# Designing a minibinder for a hydrogenase expression/formation protein

The target is a hydrogenase expression/formation protein from Piscirickettsiaceae.

Target sequence: MPRSLIKQITSDYGYPVLNSDNYDEFVNNQKVSVIYFGGDPKRYPESNDVIVVLPELEKAFKNQFSVAVVSEDDEQELSKKYGFNMWPALIFLKNGKYIDMMTRIQDWSDYMREIPIILEKEPSYAPSIGISVEVN

Starting binder: EEEEEEELEKEEELLEARKAIKEIKKKAKSLKEFLELAKEFLKKYTSKAARILLEAGYSAFKKALKQ

Co-folded model of the target and the binder:
């Protein structure tokens, strides 16, 4: 019963469900992936809004990314990888590496404008350890 | 408990809105016809997500017609 709509859309579209055990394997085997972090829809009502829009985003960008949904049980732990605090979140990855995010429900025109820009980005080679580690 | 029933009703309305848009895309043969059907949709479905889904459906329908 909890997260009924998220589970239904996930099942209907065959989205992989990611947990701590399979997360790294999935994202590292995709050229581009979009990972959905829903949160509890009772607390974050927009979680249901984003999950029903997500298949339309997938269709609009046909074959440009793979979609997966984070399991309820592990989403808080996995969210620490990206440090976002606004739910729900769509995390964009290339070859398992973070490139950008879109949080909460956005207008359709915003998705259509921003996603192509995001998909052109490349991950930083040394995001957290680049300048500070190498310089010092 | 009553809040959970209200939440489920809202979820069902989103699912029904998705189905309605699929039917509009199937029925409409022109942008004018799509927009006429969209007016009836908007009388019934007023949530933000429903409007976004309709806009997505319109955008996809328009693109398919122009190709």
């Amino acid at each position: 019963m909890p997260r009924s709509l998220i589970k239904q859309i996930t099942s209907d579209y065959g989205y992989p469900v990611l947990n701590s055990d399979n997360y790294d394997e999935f994202v590292n085997n995709q050229k581009v992936s979009v990972i959905y972090f829903g949160g509890d829809p009772k607390r974050y009502p927009e979680s249901n809004d984003v999950i029903v829009v997500l298949p339309e985003l997938e269709k609009a960008f046909k074959n440009q990314f793979s979609v997966a949904v984070v399991s309820e049980d592990d989403e808080q732990e996995l969210s620490k990888k990206y440090g976002f605090n606004m739910w729900p979140a769509l995390i964009f990855l290339k070859n398992g590496k973070y490139i950008d995010m879109m949080t909460r429900i956005q207008d359709w025109s915003d998705y259509m404008r921003e996603i192509p820009i995001i998909l052109e980005k490349e991950p930083s080679y040394a995001p957290s350890i680049g300048i500070s580690v190498e310089v010092n | 408990e009553e809040e959970e029933e209200e939440e489920l009703e809202k979820e069902e309305e989103l699912l029904e809105a998705r189905k309605a848009i699929k039917e509009i895309k199937k029925k409409a043969k022109s942008l004018k016809e799509f927009l006429e059907l969209a007016k009836e949709f908007l009388k019934k479905y007023t949530s933000k997500a429903a409007r976004i889904l309709l806009e997505a459906g319109y955008s996809a329908f328009k693109k398919a017609l122009k190709q």

All structures and effects here are computed rather than measured, with each effect drawn from a comparison of predicted interfaces.

## Along helices 1 and 3

Q: What does p.Glu55Ala, in the binder's helix 3, do to the starting design?

A: Predicted binding is about the same. The binder's Glu55 rests against the target's Trp108, and alanine keeps that contact, which suggests the carboxylate is dispensable. The starting design remains the template, the best design so far, on which each candidate is built and against which it is judged.

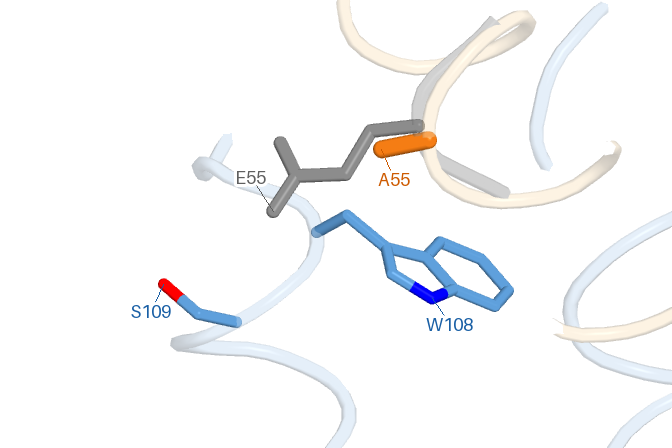
The p.Glu55Ala site, with the old side chain in gray, the new one in orange and the target's Trp108 and Ser109 in blue. Throughout, dashed lines are the polar contacts of just the one model drawn; only those that persist from model to model count as bonds in the text.

Q: How does p.Glu4Gly, near the beginning of helix 1, compare?

A: The predicted effect is neutral. The binder's Glu4 only grazes the target's Met1, and glycine makes no lasting contact. There seems to be little to lose here, and the template is unchanged.

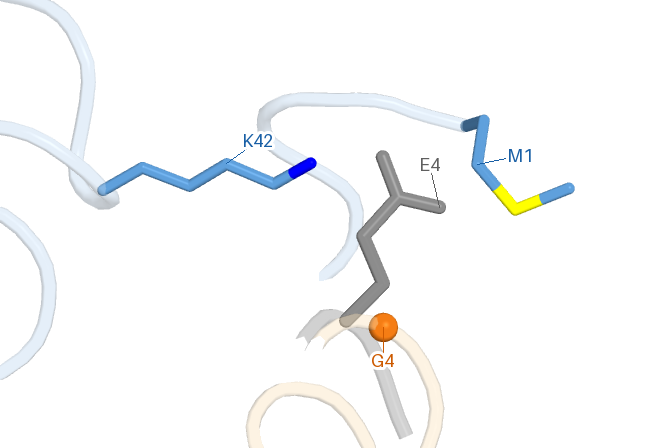
The p.Glu4Gly site beside the target's Met1 and Lys42.

Q: What happens when p.Glu11Arg reverses a charge on helix 1?

A: This mutation is predicted to impair binding. The binder's Glu11 lies against the target's Leu5, which arginine hardly reaches. Elsewhere, binder Lys48 gains a salt bridge to target Glu46, while binder Arg18 loses its packing against target Tyr13. The lost packing may outweigh the new charge pair.

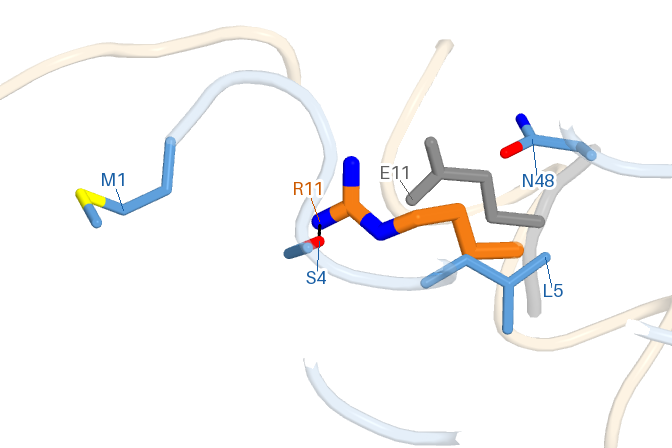
A view of p.Glu11Arg with the target's Met1, Ser4, Leu5 and Asn48.

Q: How does a hydrophobic side chain fare on helix 3 with p.Glu55Leu?

A: The candidate is predicted to bind worse. Leucine might seem a natural partner for the target's Trp108, but the binder can no longer be placed reliably, so there are no new contacts to interpret. Since alanine is tolerated, leucine's branched bulk is a likelier cause than the missing charge.

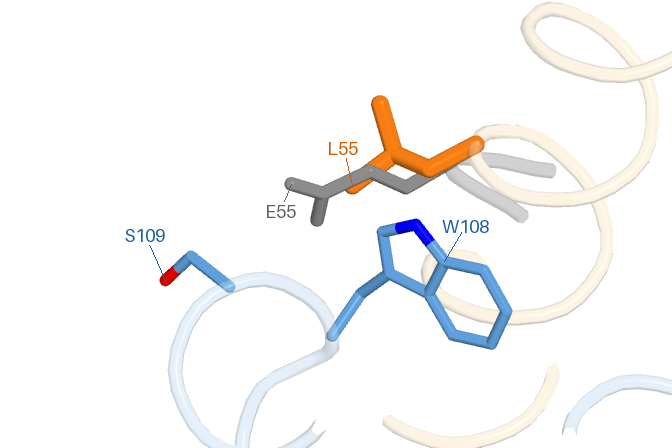
The p.Glu55Leu mutation next to the target's Trp108 and Ser109.

Q: What comes of adding an aromatic ring to helix 1 with p.Leu14Phe?

A: The predicted effect is strongly negative. The binder's Leu14 nestles among the target's Leu5, Asn48 and Val52. With phenylalanine, the arrangement of the complex becomes uncertain, perhaps because a wide, rigid ring does not fit that space.

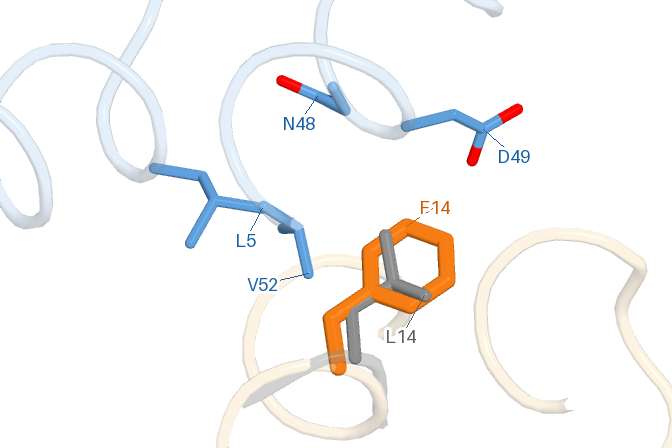
The p.Leu14Phe site among the target's Leu5, Asn48, Asp49 and Val52.

Q: And an aromatic ring on helix 3, with p.Glu55Trp?

A: It is predicted to impair binding severely. Where glutamate leans on the target's Trp108, tryptophan yields no trustworthy model of the complex. The progression from alanine through leucine to tryptophan suggests that hydrophobic bulk is increasingly costly at binder position 55.

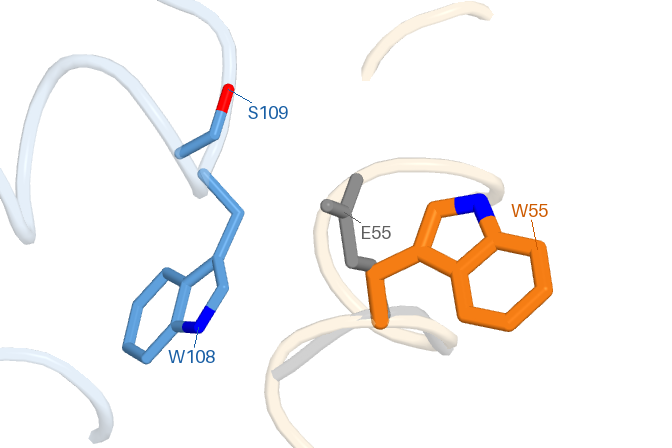
A close-up of p.Glu55Trp with the target's Trp108 and Ser109.

Q: How does the candidate with p.Glu11Tyr on helix 1 perform?

A: It is predicted to bind worse. Tyrosine keeps the contact with the target's Leu5, reaches its Gln8 and hydrogen-bonds to its Asp12. Binder Glu4 settles against target Met1, and binder Arg18 adds a hydrogen bond to the target's Val52 backbone and a salt bridge to its Glu56. Against these gains, binder Ile52 loses touch with target Trp108. That loss may matter, but the contacts do not clearly explain the result.

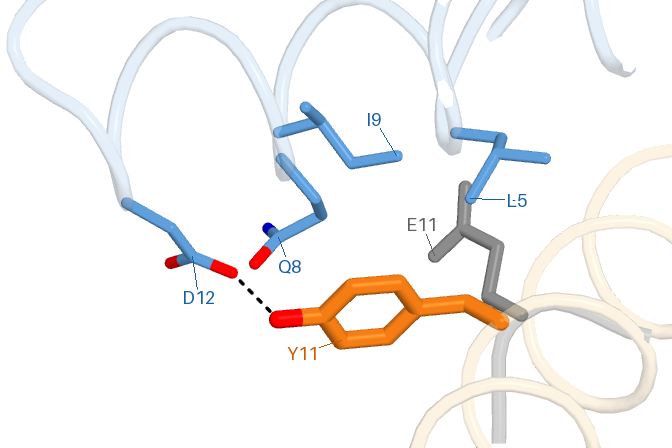
The p.Glu11Tyr site, with the old binder overlaid on the new pose, near the target's Leu5, Gln8, Ile9 and Asp12.

## Helix 3 and the target surface around Ile105 and Trp108

Q: What follows when p.Ile52Val trims a carbon from a helix 3 side chain?

A: The mutation is predicted to improve binding greatly. The binder's Ile52 sits against the target's Val53, Ile105 and Trp108. Valine keeps these hydrophobic partners and also meets target Asp107, although binder Arg18 loses its packing against target Tyr13. A shorter side chain plausibly lets helix 3 seat more snugly while still covering the nonpolar patch. This candidate becomes the template.

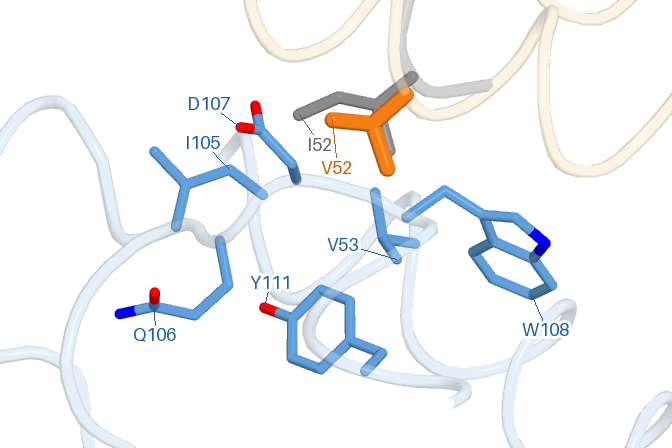
The p.Ile52Val site with the target's Val53, Ile105, Gln106, Asp107, Trp108 and Tyr111.

Q: What is the effect of pairing p.Glu7Phe on helix 1 with p.Val52Phe on helix 3?

A: This candidate is predicted to bind far worse. Binder Phe7 keeps glutamate's contact with the target's Pro41 and adds its Pro2 and Lys42. Binder Phe52 leaves the target's Ile105 and spreads onto its Glu56, Leu57 and Tyr111. Binder Glu11 gains a hydrogen bond to target Asn48, but the template's salt bridge from binder Lys48 to target Asp107 disappears. The ring at position 52 may displace helix 3, though neither mutation is tested alone.

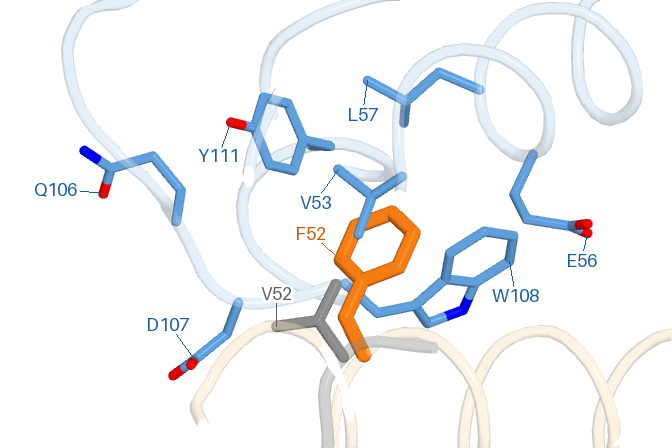
A view of p.Val52Phe with target residues including Val53, Glu56, Leu57, Trp108 and Tyr111.

Q: Farther along helix 3, what does p.Ser59Ile do?

A: The predicted effect is negative. Isoleucine, like serine, merely brushes the target's Trp108. Meanwhile, binder Lys48 switches its salt bridge from the target's Asp107 to its Glu46 and approaches the target's positively charged Arg104, and binder Ala56 parts from target Glu56. The extra bulk appears to disturb the helix without adding useful packing.

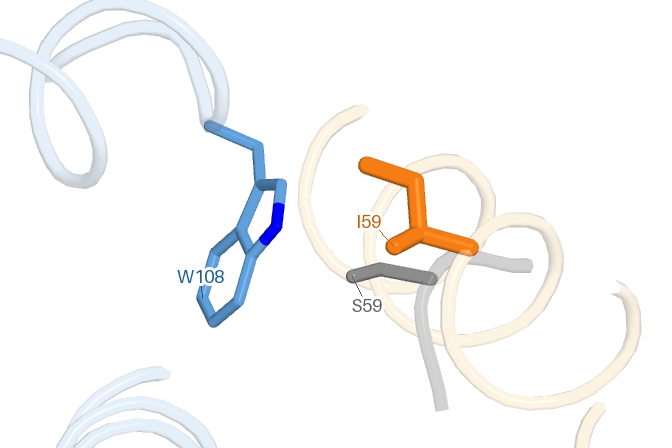
The p.Ser59Ile mutation beside the target's Trp108.

Q: Does p.Ala49Val, early in helix 3, make a difference?

A: Predicted binding hardly changes. Valine rests against the target's Asp49 just as alanine does, while binder Leu14 loses contact with target Val52. The position seems to accept a slightly larger side chain without profiting from it, and the template keeps alanine.

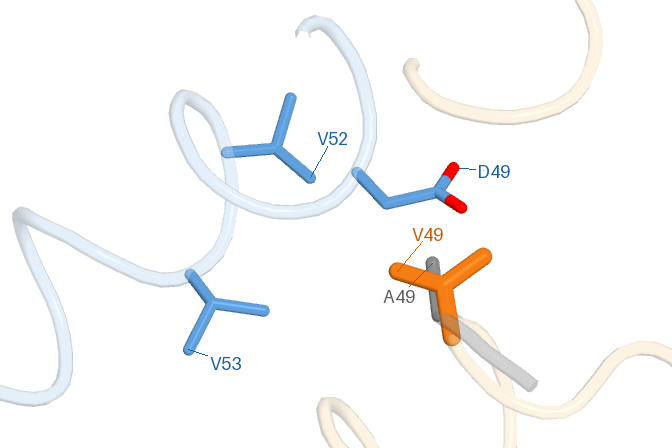
The p.Ala49Val site with the target's Asp49, Val52 and Val53.

Q: What about p.Lys48Asn at the neighbouring position?

A: This mutation is predicted to impair binding. The binder's Lys48 lies along the target's Ile105 and forms a salt bridge with its Asp107. Asparagine, shorter and uncharged, holds on to neither, so lysine's reach and charge probably account for the difference.

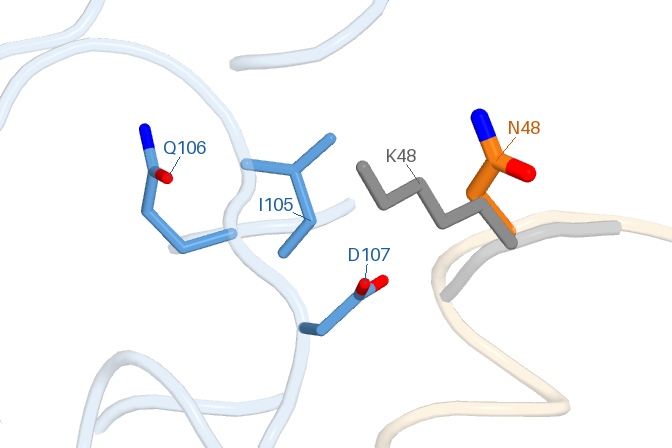
A close-up of p.Lys48Asn facing the target's Ile105, Gln106 and Asp107.

Q: How do p.Glu11Trp on helix 1 and p.Lys48Tyr on helix 3 fare together?

A: Their predicted effect is strongly negative. Binder Trp11 touches the target's Ser4 as well as its Leu5. Binder Tyr48 covers the target's loop from Ile105 to Asp107, replacing the salt bridge with hydrogen bonds to that aspartate's side chain and backbone. Binder Arg18 regains packing against target Tyr13, but binder Leu14 loses target Leu5. The lost charge pair or the disturbance of helix 1 could be responsible, and the two mutations cannot be separated here.

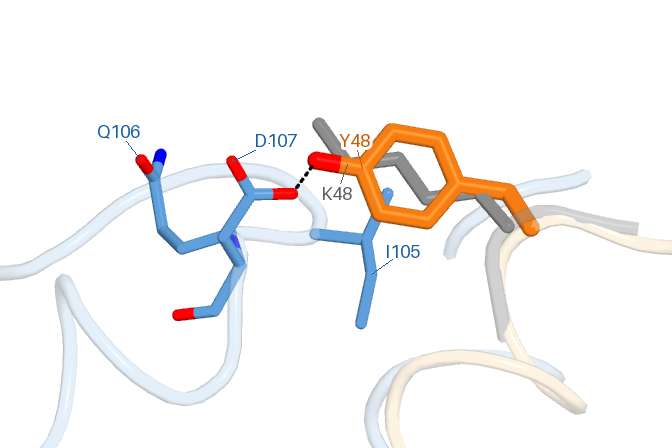
The p.Lys48Tyr mutation alongside the target's Ile105, Gln106 and Asp107.

## The target's N-terminus and its helix around Val52

Q: What does p.Glu4Gly do now that the template carries p.Ile52Val?

A: Predicted binding is essentially unchanged. In this template, the binder's Glu4 hydrogen-bonds to the backbone of target Met1 and forms a salt bridge with target Lys42. Glycine gives these up, so they probably contribute little, as is common for polar contacts exposed to water. The template keeps Glu4.

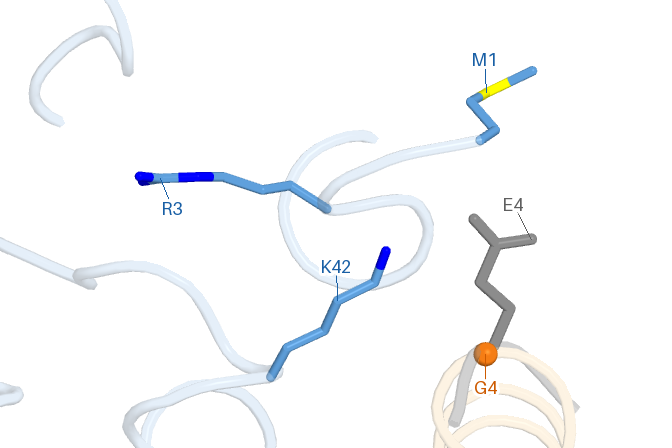
The p.Glu4Gly site near the target's Met1, Arg3 and Lys42.

Q: What if p.Glu4Gly is combined with p.Leu14Ile, also on helix 1?

A: The pair is predicted to impair binding sharply. Gly4 again stays clear of the target, and since that mutation is neutral alone, p.Leu14Ile is the likely cause. Isoleucine retains leucine's partners, the target's Leu5, Asn48 and Val52, so the local contacts offer no explanation. Branching closer to the backbone may shift the binder, which would fit the loss of its Lys48 salt bridge to target Asp107.

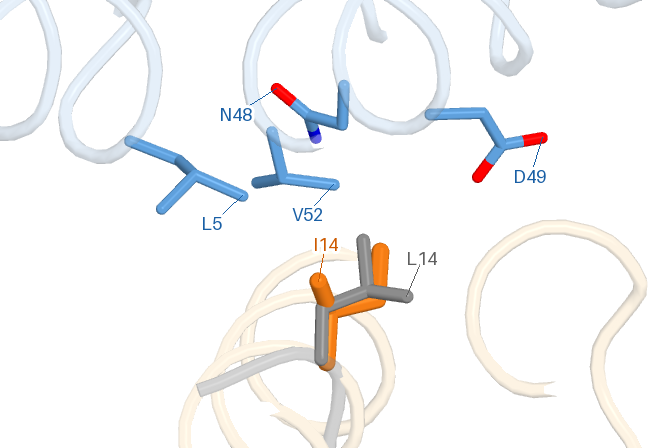
A view of p.Leu14Ile among the target's Leu5, Asn48, Asp49 and Val52.

Q: How does p.Arg18Tyr, a turn farther along helix 1, turn out?

A: The candidate is predicted to bind much worse. The binder's Arg18 hydrogen-bonds to the target's Tyr13 and lies against its Val52. Tyrosine preserves a hydrogen bond to the same partner but loses the packing. A stiff, neutral ring seems a poor substitute for a flexible, positive side chain near the target's acidic Glu56.

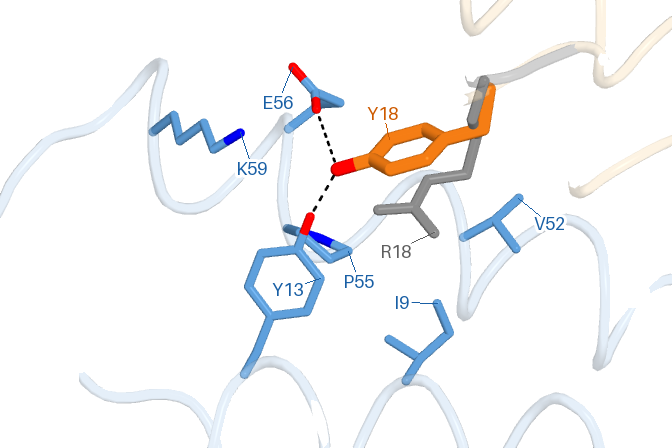
The p.Arg18Tyr site with the target's Ile9, Tyr13, Val52, Pro55, Glu56 and Lys59.

Q: What does p.Ala56Tyr bring to helix 3?

A: The predicted effect is large and negative. The binder's Ala56 tucks against the target's Glu56 and Trp108, whereas the tyrosine candidate cannot be positioned with any certainty. A space that suits a methyl group probably has no room for a ring.

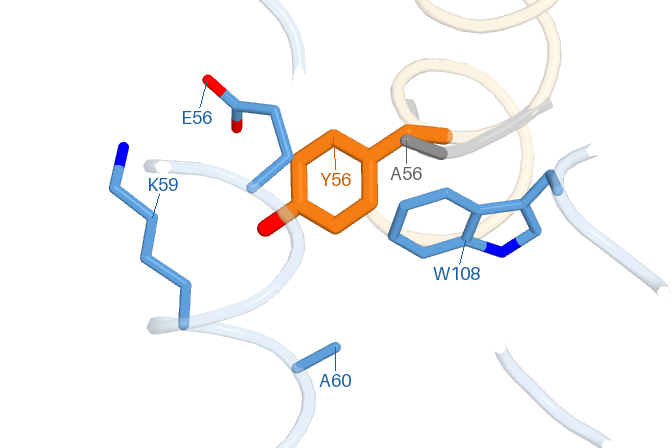
A close-up of p.Ala56Tyr with the target's Glu56, Lys59, Ala60 and Trp108.

Q: What happens when p.Leu14Lys and p.Glu16Lys put two lysines on helix 1?

A: Together they are predicted to improve binding. Binder Lys14 keeps leucine's contacts with the target's Leu5, Asn48 and Val52 and adds a salt bridge to its Asp49. Binder position 16 has no consistent target partner before or after. Binder Arg18 regains packing against the target's Tyr13, hydrogen-bonds to its Val52 backbone and pairs with its Glu56, while binder Lys48 loses its salt bridge to target Asp107.

Lysine's slender chain may fit where phenylalanine and isoleucine do not, while delivering a charge to an acidic neighbour. However, p.Glu16Lys could also help through longer-range electrostatics, so neither mutation earns sole credit. Both are carried forward.

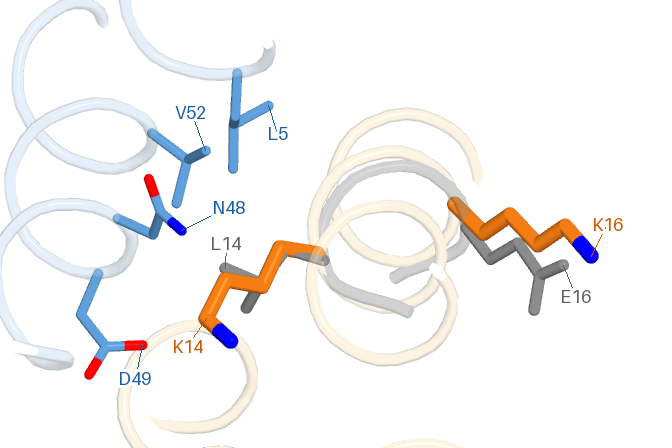
The p.Leu14Lys and p.Glu16Lys mutations with the target's Leu5, Asn48, Asp49 and Val52.

## The whole interface

The best design overall combines p.Leu14Lys, p.Glu16Lys and p.Ile52Val. It is predicted to bind far better than the starting design, and its interface is modelled with confidence.

Final binder: EEEEEEELEKEEEKLKARKAIKEIKKKAKSLKEFLELAKEFLKKYTSKAARVLLEAGYSAFKKALKQ

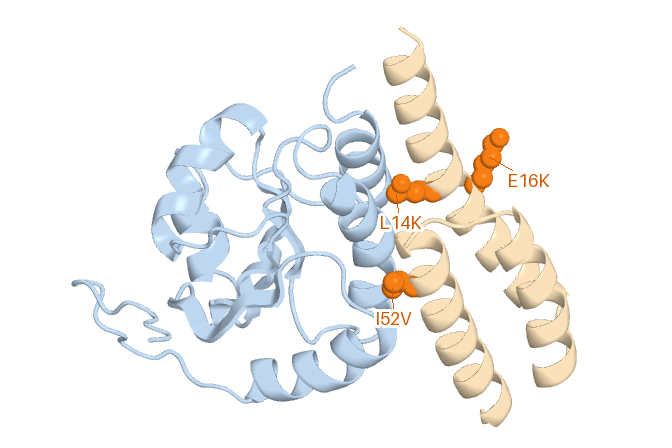
The whole final complex, with the target in pale blue, the binder in pale orange and the side chains that differ from the start as orange spheres.

On the binder's helix 3, the predictions favor compact side chains against the target's Val53, Ile105 and Trp108 patch: valine at position 52 and alanine at 56. Binder Leu53, never varied, covers the target's Val52 and Val53. Binder position 48 favors a long, positive lysine, which lies along target Ile105 and, in the final design, pairs with target Glu46. Binder position 49 accepts alanine or valine, and 55 accepts glutamate or alanine.

On helix 1, they favor flexible side chains that combine packing with charge: Lys14, tested only alongside Lys16, reaching the target's Asp49, and Arg18 spanning the target's Tyr13, Val52 and Glu56. Binder Glu11 and the unvaried Leu15 rest against target Leu5, while binder Glu4 appears dispensable.

The predictions argue against hydrophobic bulk at binder positions 55, 56 and 59, phenylalanine or isoleucine at 14, and arginine at 11. Every candidate that adds an aromatic ring is predicted to bind worse, even when it gains contacts, so this target appears to prefer a close fit and well-placed charges to larger side chains.